The starting design was a 63-residue minibinder against the preprotein translocase subunit SecD from Pseudomonadota, or possibly one domain of it. All structures and effects on binding described here were computed, not measured.

Target sequence: MKASDILPDDVNSTYFAGLNVRKGTVAAFLHNARTWSESTSEEERAKAERDIIESLPALRALGLFDVLAIKDARLCALVNAH

Starting design: SKTIRDYRDDLFEILADGARDYIKSAVEEAAEEAEEEDDDDDDDDIFDEAVLRGIARYLASKS

The binder's first helix lay against the target helix bearing Ala27, Leu30 and Arg34, with binder Asp10 and Glu13 forming salt bridges to the arginine. A short binder strand and its flanking residues made backbone hydrogen bonds to target Val67, Ala69 and Lys71. The third helix touched target Leu62, Leu64 and Val67, and its Asp48 hydrogen-bonded to the target backbone from Gly24 to Ala27.

## Step 1: E13K/I55D

E13K/I55D was predicted to bind worse than the starting design, which remained the running best. Binder Glu13 had paired with target Arg34, and Ile55 had rested against target Leu64 and Val67. The variant could not be placed confidently. Lysine could repel the arginine and aspartate suits a hydrophobic patch poorly, but their effects were not separated.

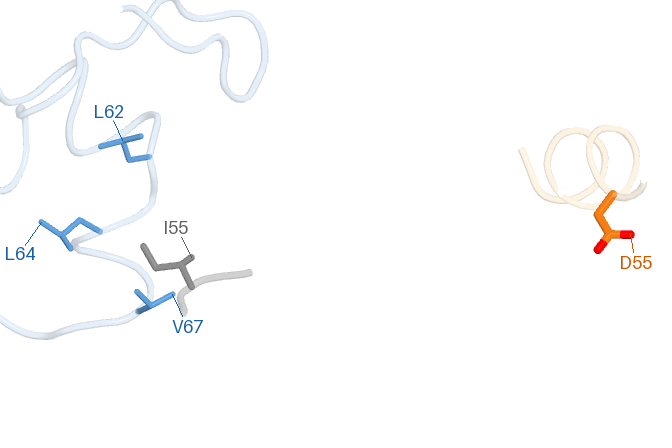
I55D laid onto the earlier pose near Leu62, Leu64 and Val67, with the old side chain gray, the new one orange and target residues blue. Here and below, any dashes link polar atoms that lie close in one sampled model; only those that persist from model to model count as bonds in the text.

## Step 2: Y58E

According to the structural model, Y58E decreased binding, and it was dropped. Tyr58, in the binder's third helix, had covered target Val67, whereas the glutamate variant had no reliable pose. A charged carboxylate was probably a poor replacement for a ring on this nonpolar surface.

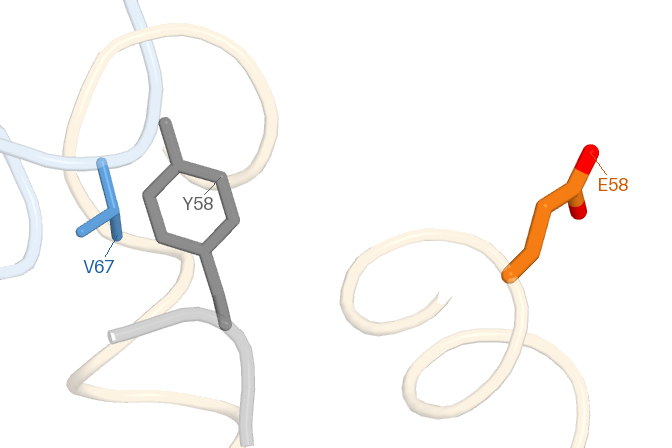
Y58E laid onto the earlier pose beside target Val67.

## Step 3: I14L

When I14L was introduced, predicted binding was essentially unchanged, and the running best stayed the same. Ile14, at the end of the binder's first helix, had touched target Leu30 and Ala33 and made a backbone hydrogen bond with Lys71. Leucine held no consistent contact, and binder Asp45 lost its salt bridge to target Lys23. The contacts do not explain why these losses cost so little.

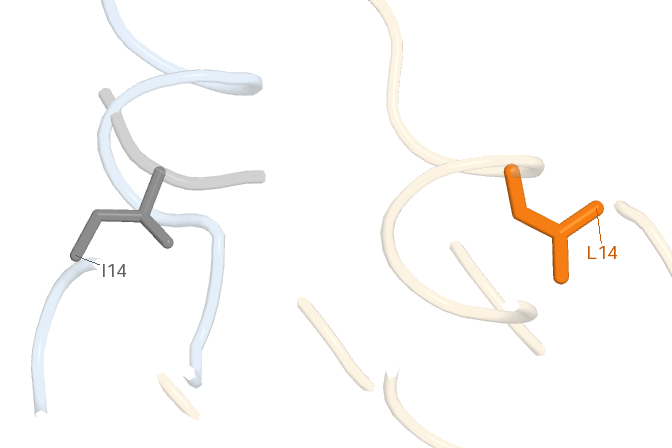
I14L with the old binder laid onto the new pose and no target residue near enough to draw.

## Step 4: I14L/A16D

I14L/A16D was predicted to bind far better and became the running best. Binder Leu14 kept the backbone bond to target Lys71 and reached Leu75 in place of Leu30 and Ala33, while binder Leu11 lost target Leu68. In the binder's strand, Asp16 retained alanine's backbone bond to target Ala69 and its contact with Lys71.

Since I14L alone had been neutral, the gain pointed to Asp16, by itself or together with Leu14. A negative charge beside Lys71 is a plausible reason, although no salt bridge appeared.

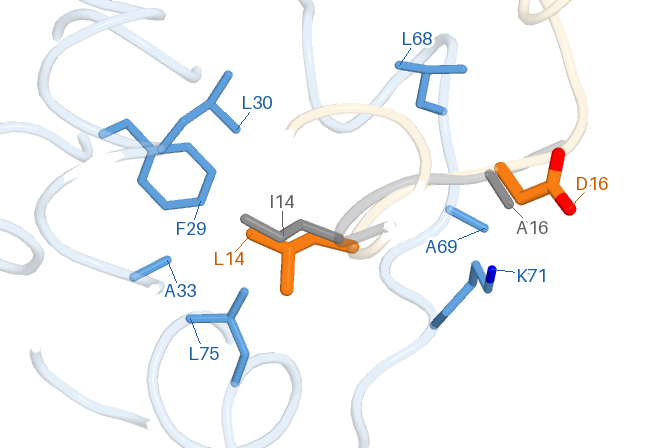
I14L/A16D among target Phe29, Leu30, Ala33, Leu68, Ala69, Lys71 and Leu75.

## Step 5: G18I

In the model, G18I greatly decreased binding and was discarded. Gly18, in the loop after the binder's strand, had only grazed target Val67, and with isoleucine the pose became uncertain. The loop may need a backbone shape that glycine adopts easily and a branched residue resists.

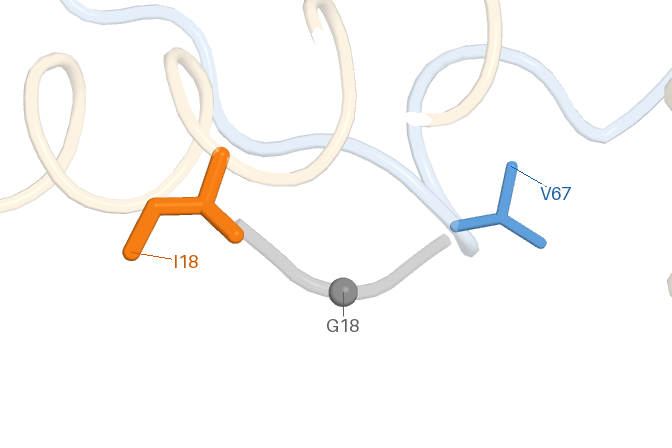
G18I laid onto the earlier pose next to target Val67.

## Step 6: L59F

Introducing L59F greatly weakened predicted binding, so leucine stayed. Leu59, in the binder's third helix, had scarcely reached target Val67. Phenylalanine packed against it, and binder Leu11 regained target Leu68. These added contacts do not account for the loss, though the larger ring may have disturbed the packing of the helix.

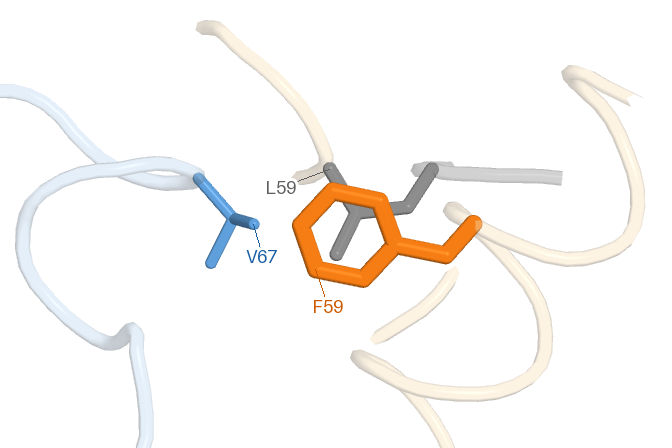
L59F beside target Val67.

## Step 7: D10A/Y58F

Against the running best, D10A/Y58F was predicted to be far worse and was not kept. Binder Asp10 had touched target Leu30 and formed a salt bridge with Arg34, but alanine hardly reached either. Binder Glu13 also lost its bridge to Arg34, while Phe58 still covered target Val67.

Binder Lys2 moved away from the like-charged Arg34, and binder Leu11 and Asp44 gained contacts, evidently without compensating. Losing both bridges is a likely cause, but the missing tyrosine hydroxyl could also have mattered.

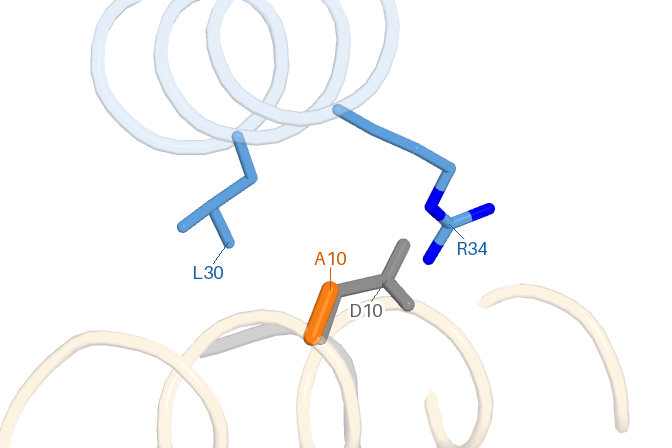
D10A beside target Leu30 and Arg34.

## Step 8: L14V

According to the model, L14V decreased binding, and Leu14 was retained. Valine preserved the backbone bond to target Lys71 but exchanged Leu75 for Phe29, Leu30 and Ala33, much like the original isoleucine. With Asp16 present, leucine's longer reach toward Leu75 may have been worth more than these contacts.

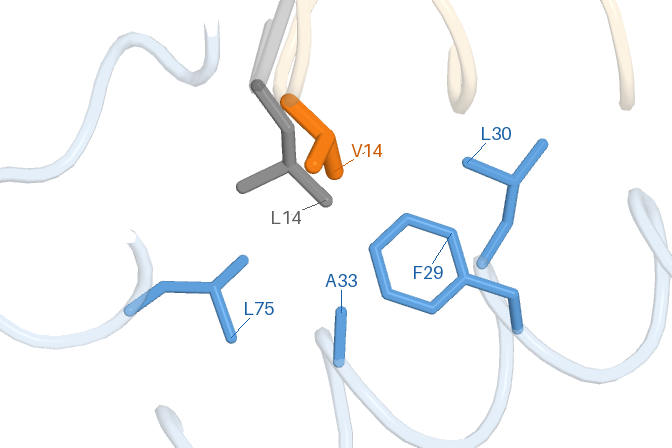
L14V among target Phe29, Leu30, Ala33 and Leu75.

## Step 9: Y7R

With Y7R in place, predicted binding weakened, and the substitution was dropped. Both residues touched target Ala27 from the binder's first helix. The surrounding contacts shifted as in step 7, including loss of the bridge from binder Glu13 to target Arg34. An added positive charge may have unsettled the acidic face that engaged this arginine.

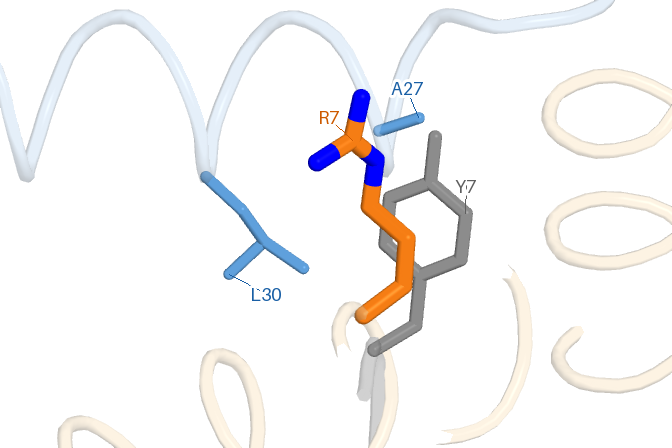
Y7R near target Ala27 and Leu30.

## Step 10: A19V

A19V was predicted to be far worse than the running best and was discarded. Ala19, in the binder's second helix, had both touched target Val67 and hydrogen-bonded to it backbone to backbone. Valine gave no dependable pose, suggesting that such a close approach left little room beyond a methyl group.

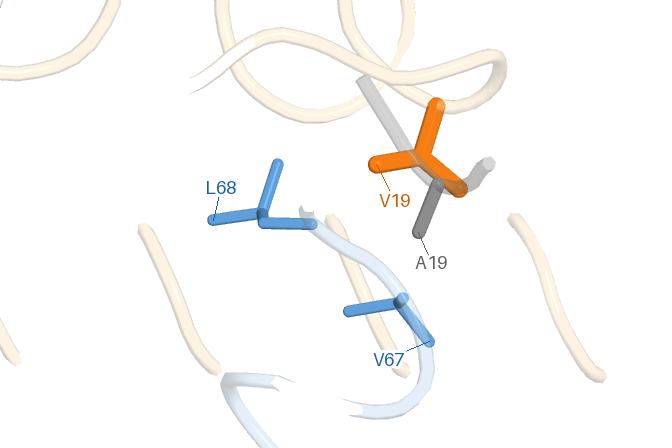
A19V near target Val67 and Leu68.

## Step 11: L15W

The model indicated that L15W sharply decreased binding, so it was not carried forward. From the binder's strand, Leu15 had nestled among target Leu64, Leu68, Ala69 and Ile70. The tryptophan variant could not be docked with confidence, probably because its ring was too large for the site.

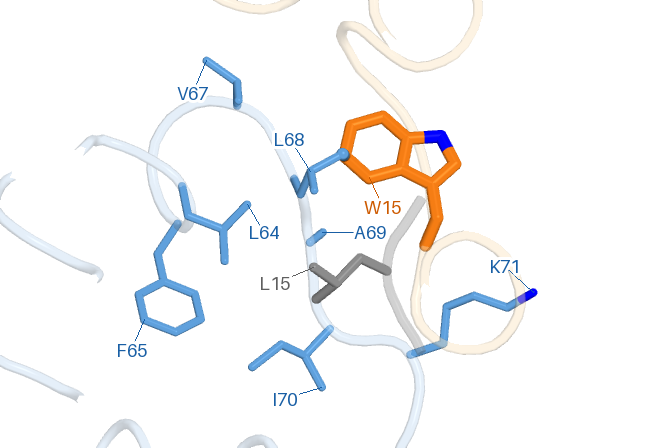
L15W among target Leu64, Phe65 and Val67 through Lys71.

## Step 12: Y58L

When Y58L was introduced, predicted binding fell sharply, and tyrosine stayed. As with glutamate, the binder no longer had a trustworthy pose. Hydrophobicity alone therefore seemed insufficient over target Val67, where tyrosine's flat ring or length may have mattered.

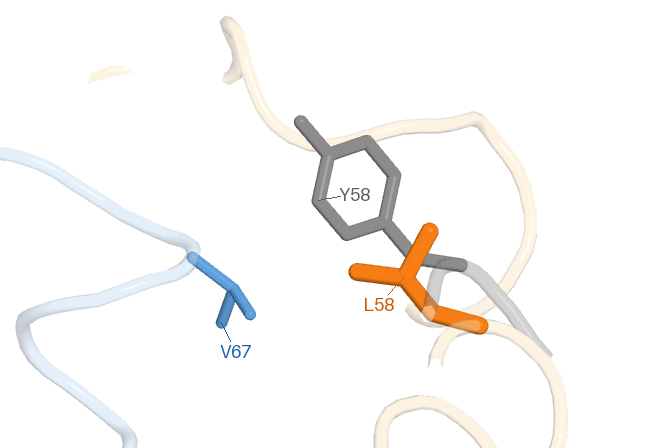
Y58L beside target Val67.

## Step 13: D16K

D16K was computed to bind far worse than the running best and was dropped. Binder Lys16 kept the backbone bond to target Ala69 and the contact with Lys71, and it added packing against Ala69. With those contacts intact, repulsion from Lys71 was the likeliest explanation, consistent with step 4.

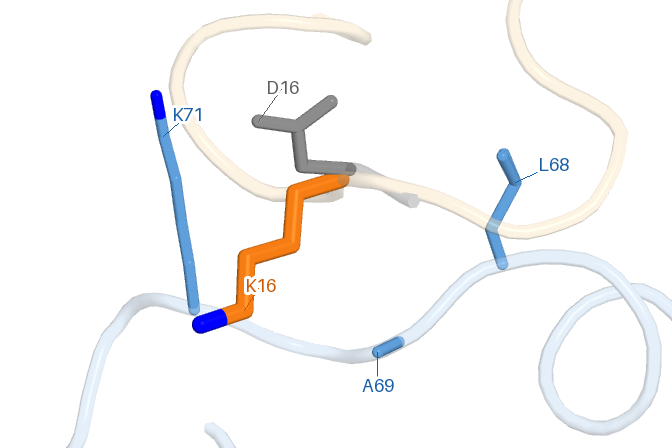
D16K near target Leu68, Ala69 and Lys71.

## Step 14: D48V

According to the model, D48V greatly decreased binding, and it was not kept. Binder Asp48 had hydrogen-bonded to the backbone of target Gly24, Thr25, Val26 and Ala27, where a helix begins. Exposed amide groups at a helix start suit a carboxylate. Valine's side chain cannot accept such bonds, which probably explains why no confident placement emerged.

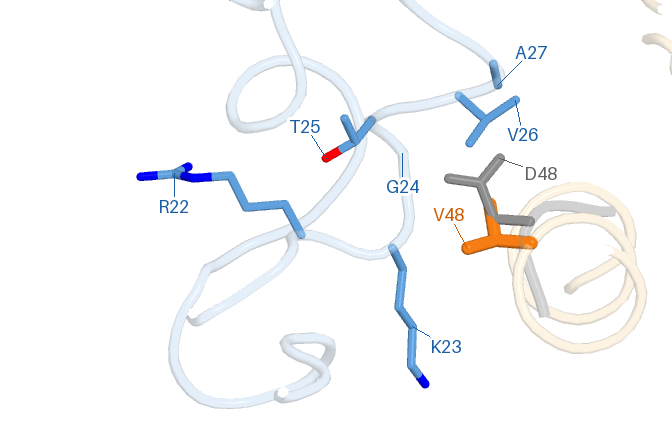
D48V beside target Arg22 through Ala27.

## Step 15: D16F/D48L

Introducing D16F/D48L greatly weakened predicted binding, leaving the running best unchanged. The pair removed the binder's charge beside target Lys71 and its carboxylate at the helix start, and the pose was unreliable. The result agreed with steps 13 and 14 but could not be assigned to either substitution.

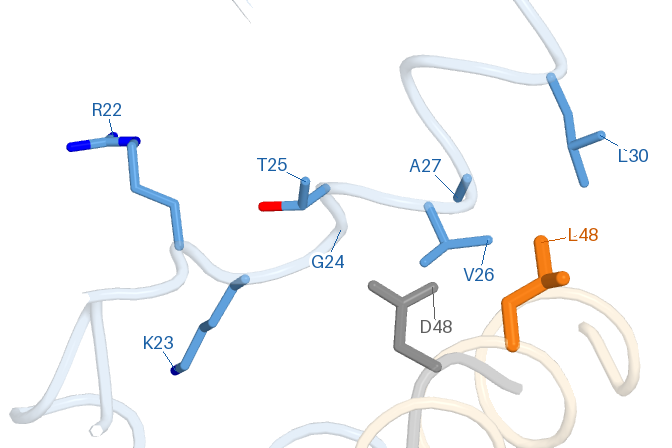
D48L near target Arg22 through Ala27 and Leu30.

## Step 16: L52I

L52I was predicted to bind better and became the running best. Isoleucine touched target Leu62 just as leucine had, while binder Leu59, farther along the third helix, now packed against target Val67. The different branching may have seated the helix more snugly without changing its hydrophobic character.

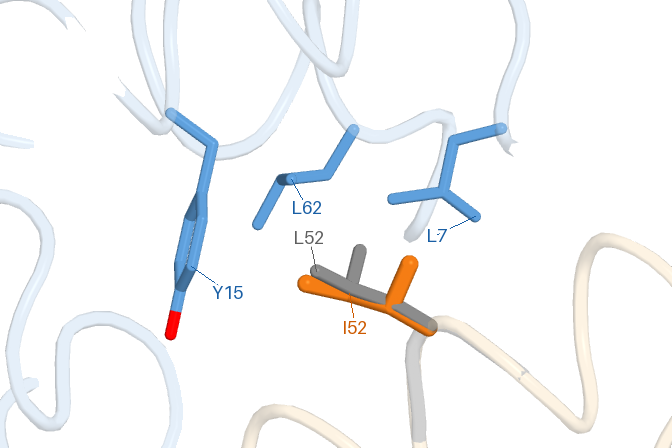
L52I with the old binder laid onto the new pose, near target Leu7, Tyr15 and Leu62.

## Step 17: F12A/Y58Q

In the model, F12A/Y58Q greatly decreased binding and was discarded. Binder Ala12 kept the backbone bond to target Lys71 but lost phenylalanine's contact with Leu68, while Gln58 still touched target Val67. Binder Leu14 lost target Leu75, and binder Ala19 lost both its bond and its packing with Val67.

New contacts with target Phe16, Val26 and Phe29 suggested that the binder had shifted. Removing two rings may have loosened its fit, though neither substitution was tested alone.

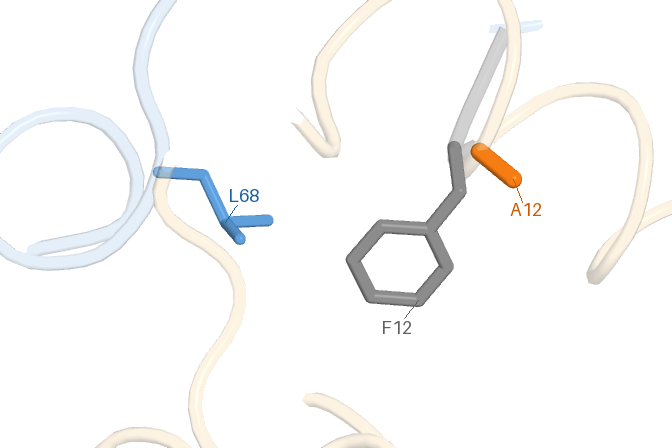
F12A beside target Leu68.

## Step 18: D17G

When D17G was introduced, predicted binding improved greatly, and the variant became the running best. Asp17, in the binder's strand, had only brushed target Val67, Leu68 and Ala69, and glycine itself made little contact. However, neighboring Gly18 gained a backbone hydrogen bond with target Val67. The added flexibility probably let the chain extend its pairing with the target.

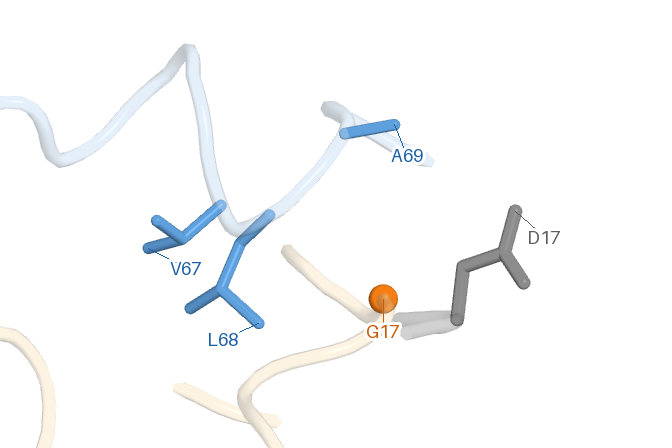
D17G near target Val67, Leu68 and Ala69.

## The final design

The best design carried I14L/A16D/D17G/L52I. It was predicted to bind far better than the start, with a confidently modelled interface.

Final design: SKTIRDYRDDLFELLDGGARDYIKSAVEEAAEEAEEEDDDDDDDDIFDEAVIRGIARYLASKS

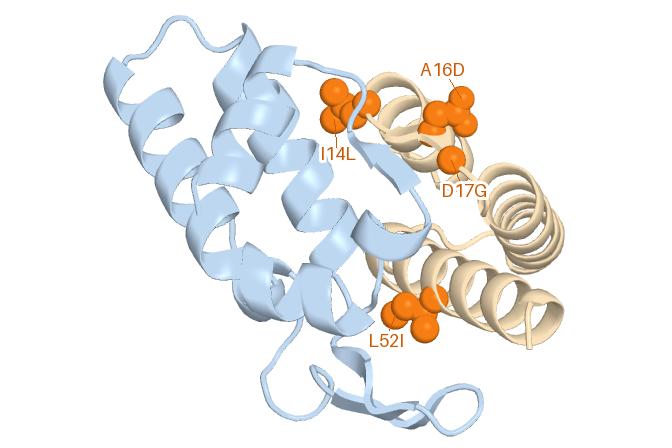
The final complex, with the target pale blue, the binder pale orange and side chains that differ from the start as orange spheres.

## What the target wants

The predictions favored a binder that paired its backbone with target Val67, Ala69 and Lys71. Along that stretch, the preferred binder residues were leucine at 14 reaching target Leu75, leucine at 15 in the hydrophobic site, and aspartate at 16 beside target Lys71. Glycines at 17 and 18 and alanine at 19 appeared to allow the close approach.

Elsewhere, the model favored binder Asp48 at the start of the target helix and Tyr7 against target Ala27. Binder Ile52, Tyr58 and Leu59 suited the nonpolar surface running from target Leu62 to Val67. Keeping Asp10 and Glu13 opposite target Arg34, along with Phe12 and Ile55 on hydrophobic contacts, was supported only by paired substitutions.

The predictions argued against positive charge at binder positions 7 and 16, added bulk at 15, 18, 19 and 59, and a hydrophobic residue at 48. Extra contacts alone did not signal improvement, since several variants gained them and were still predicted to bind worse.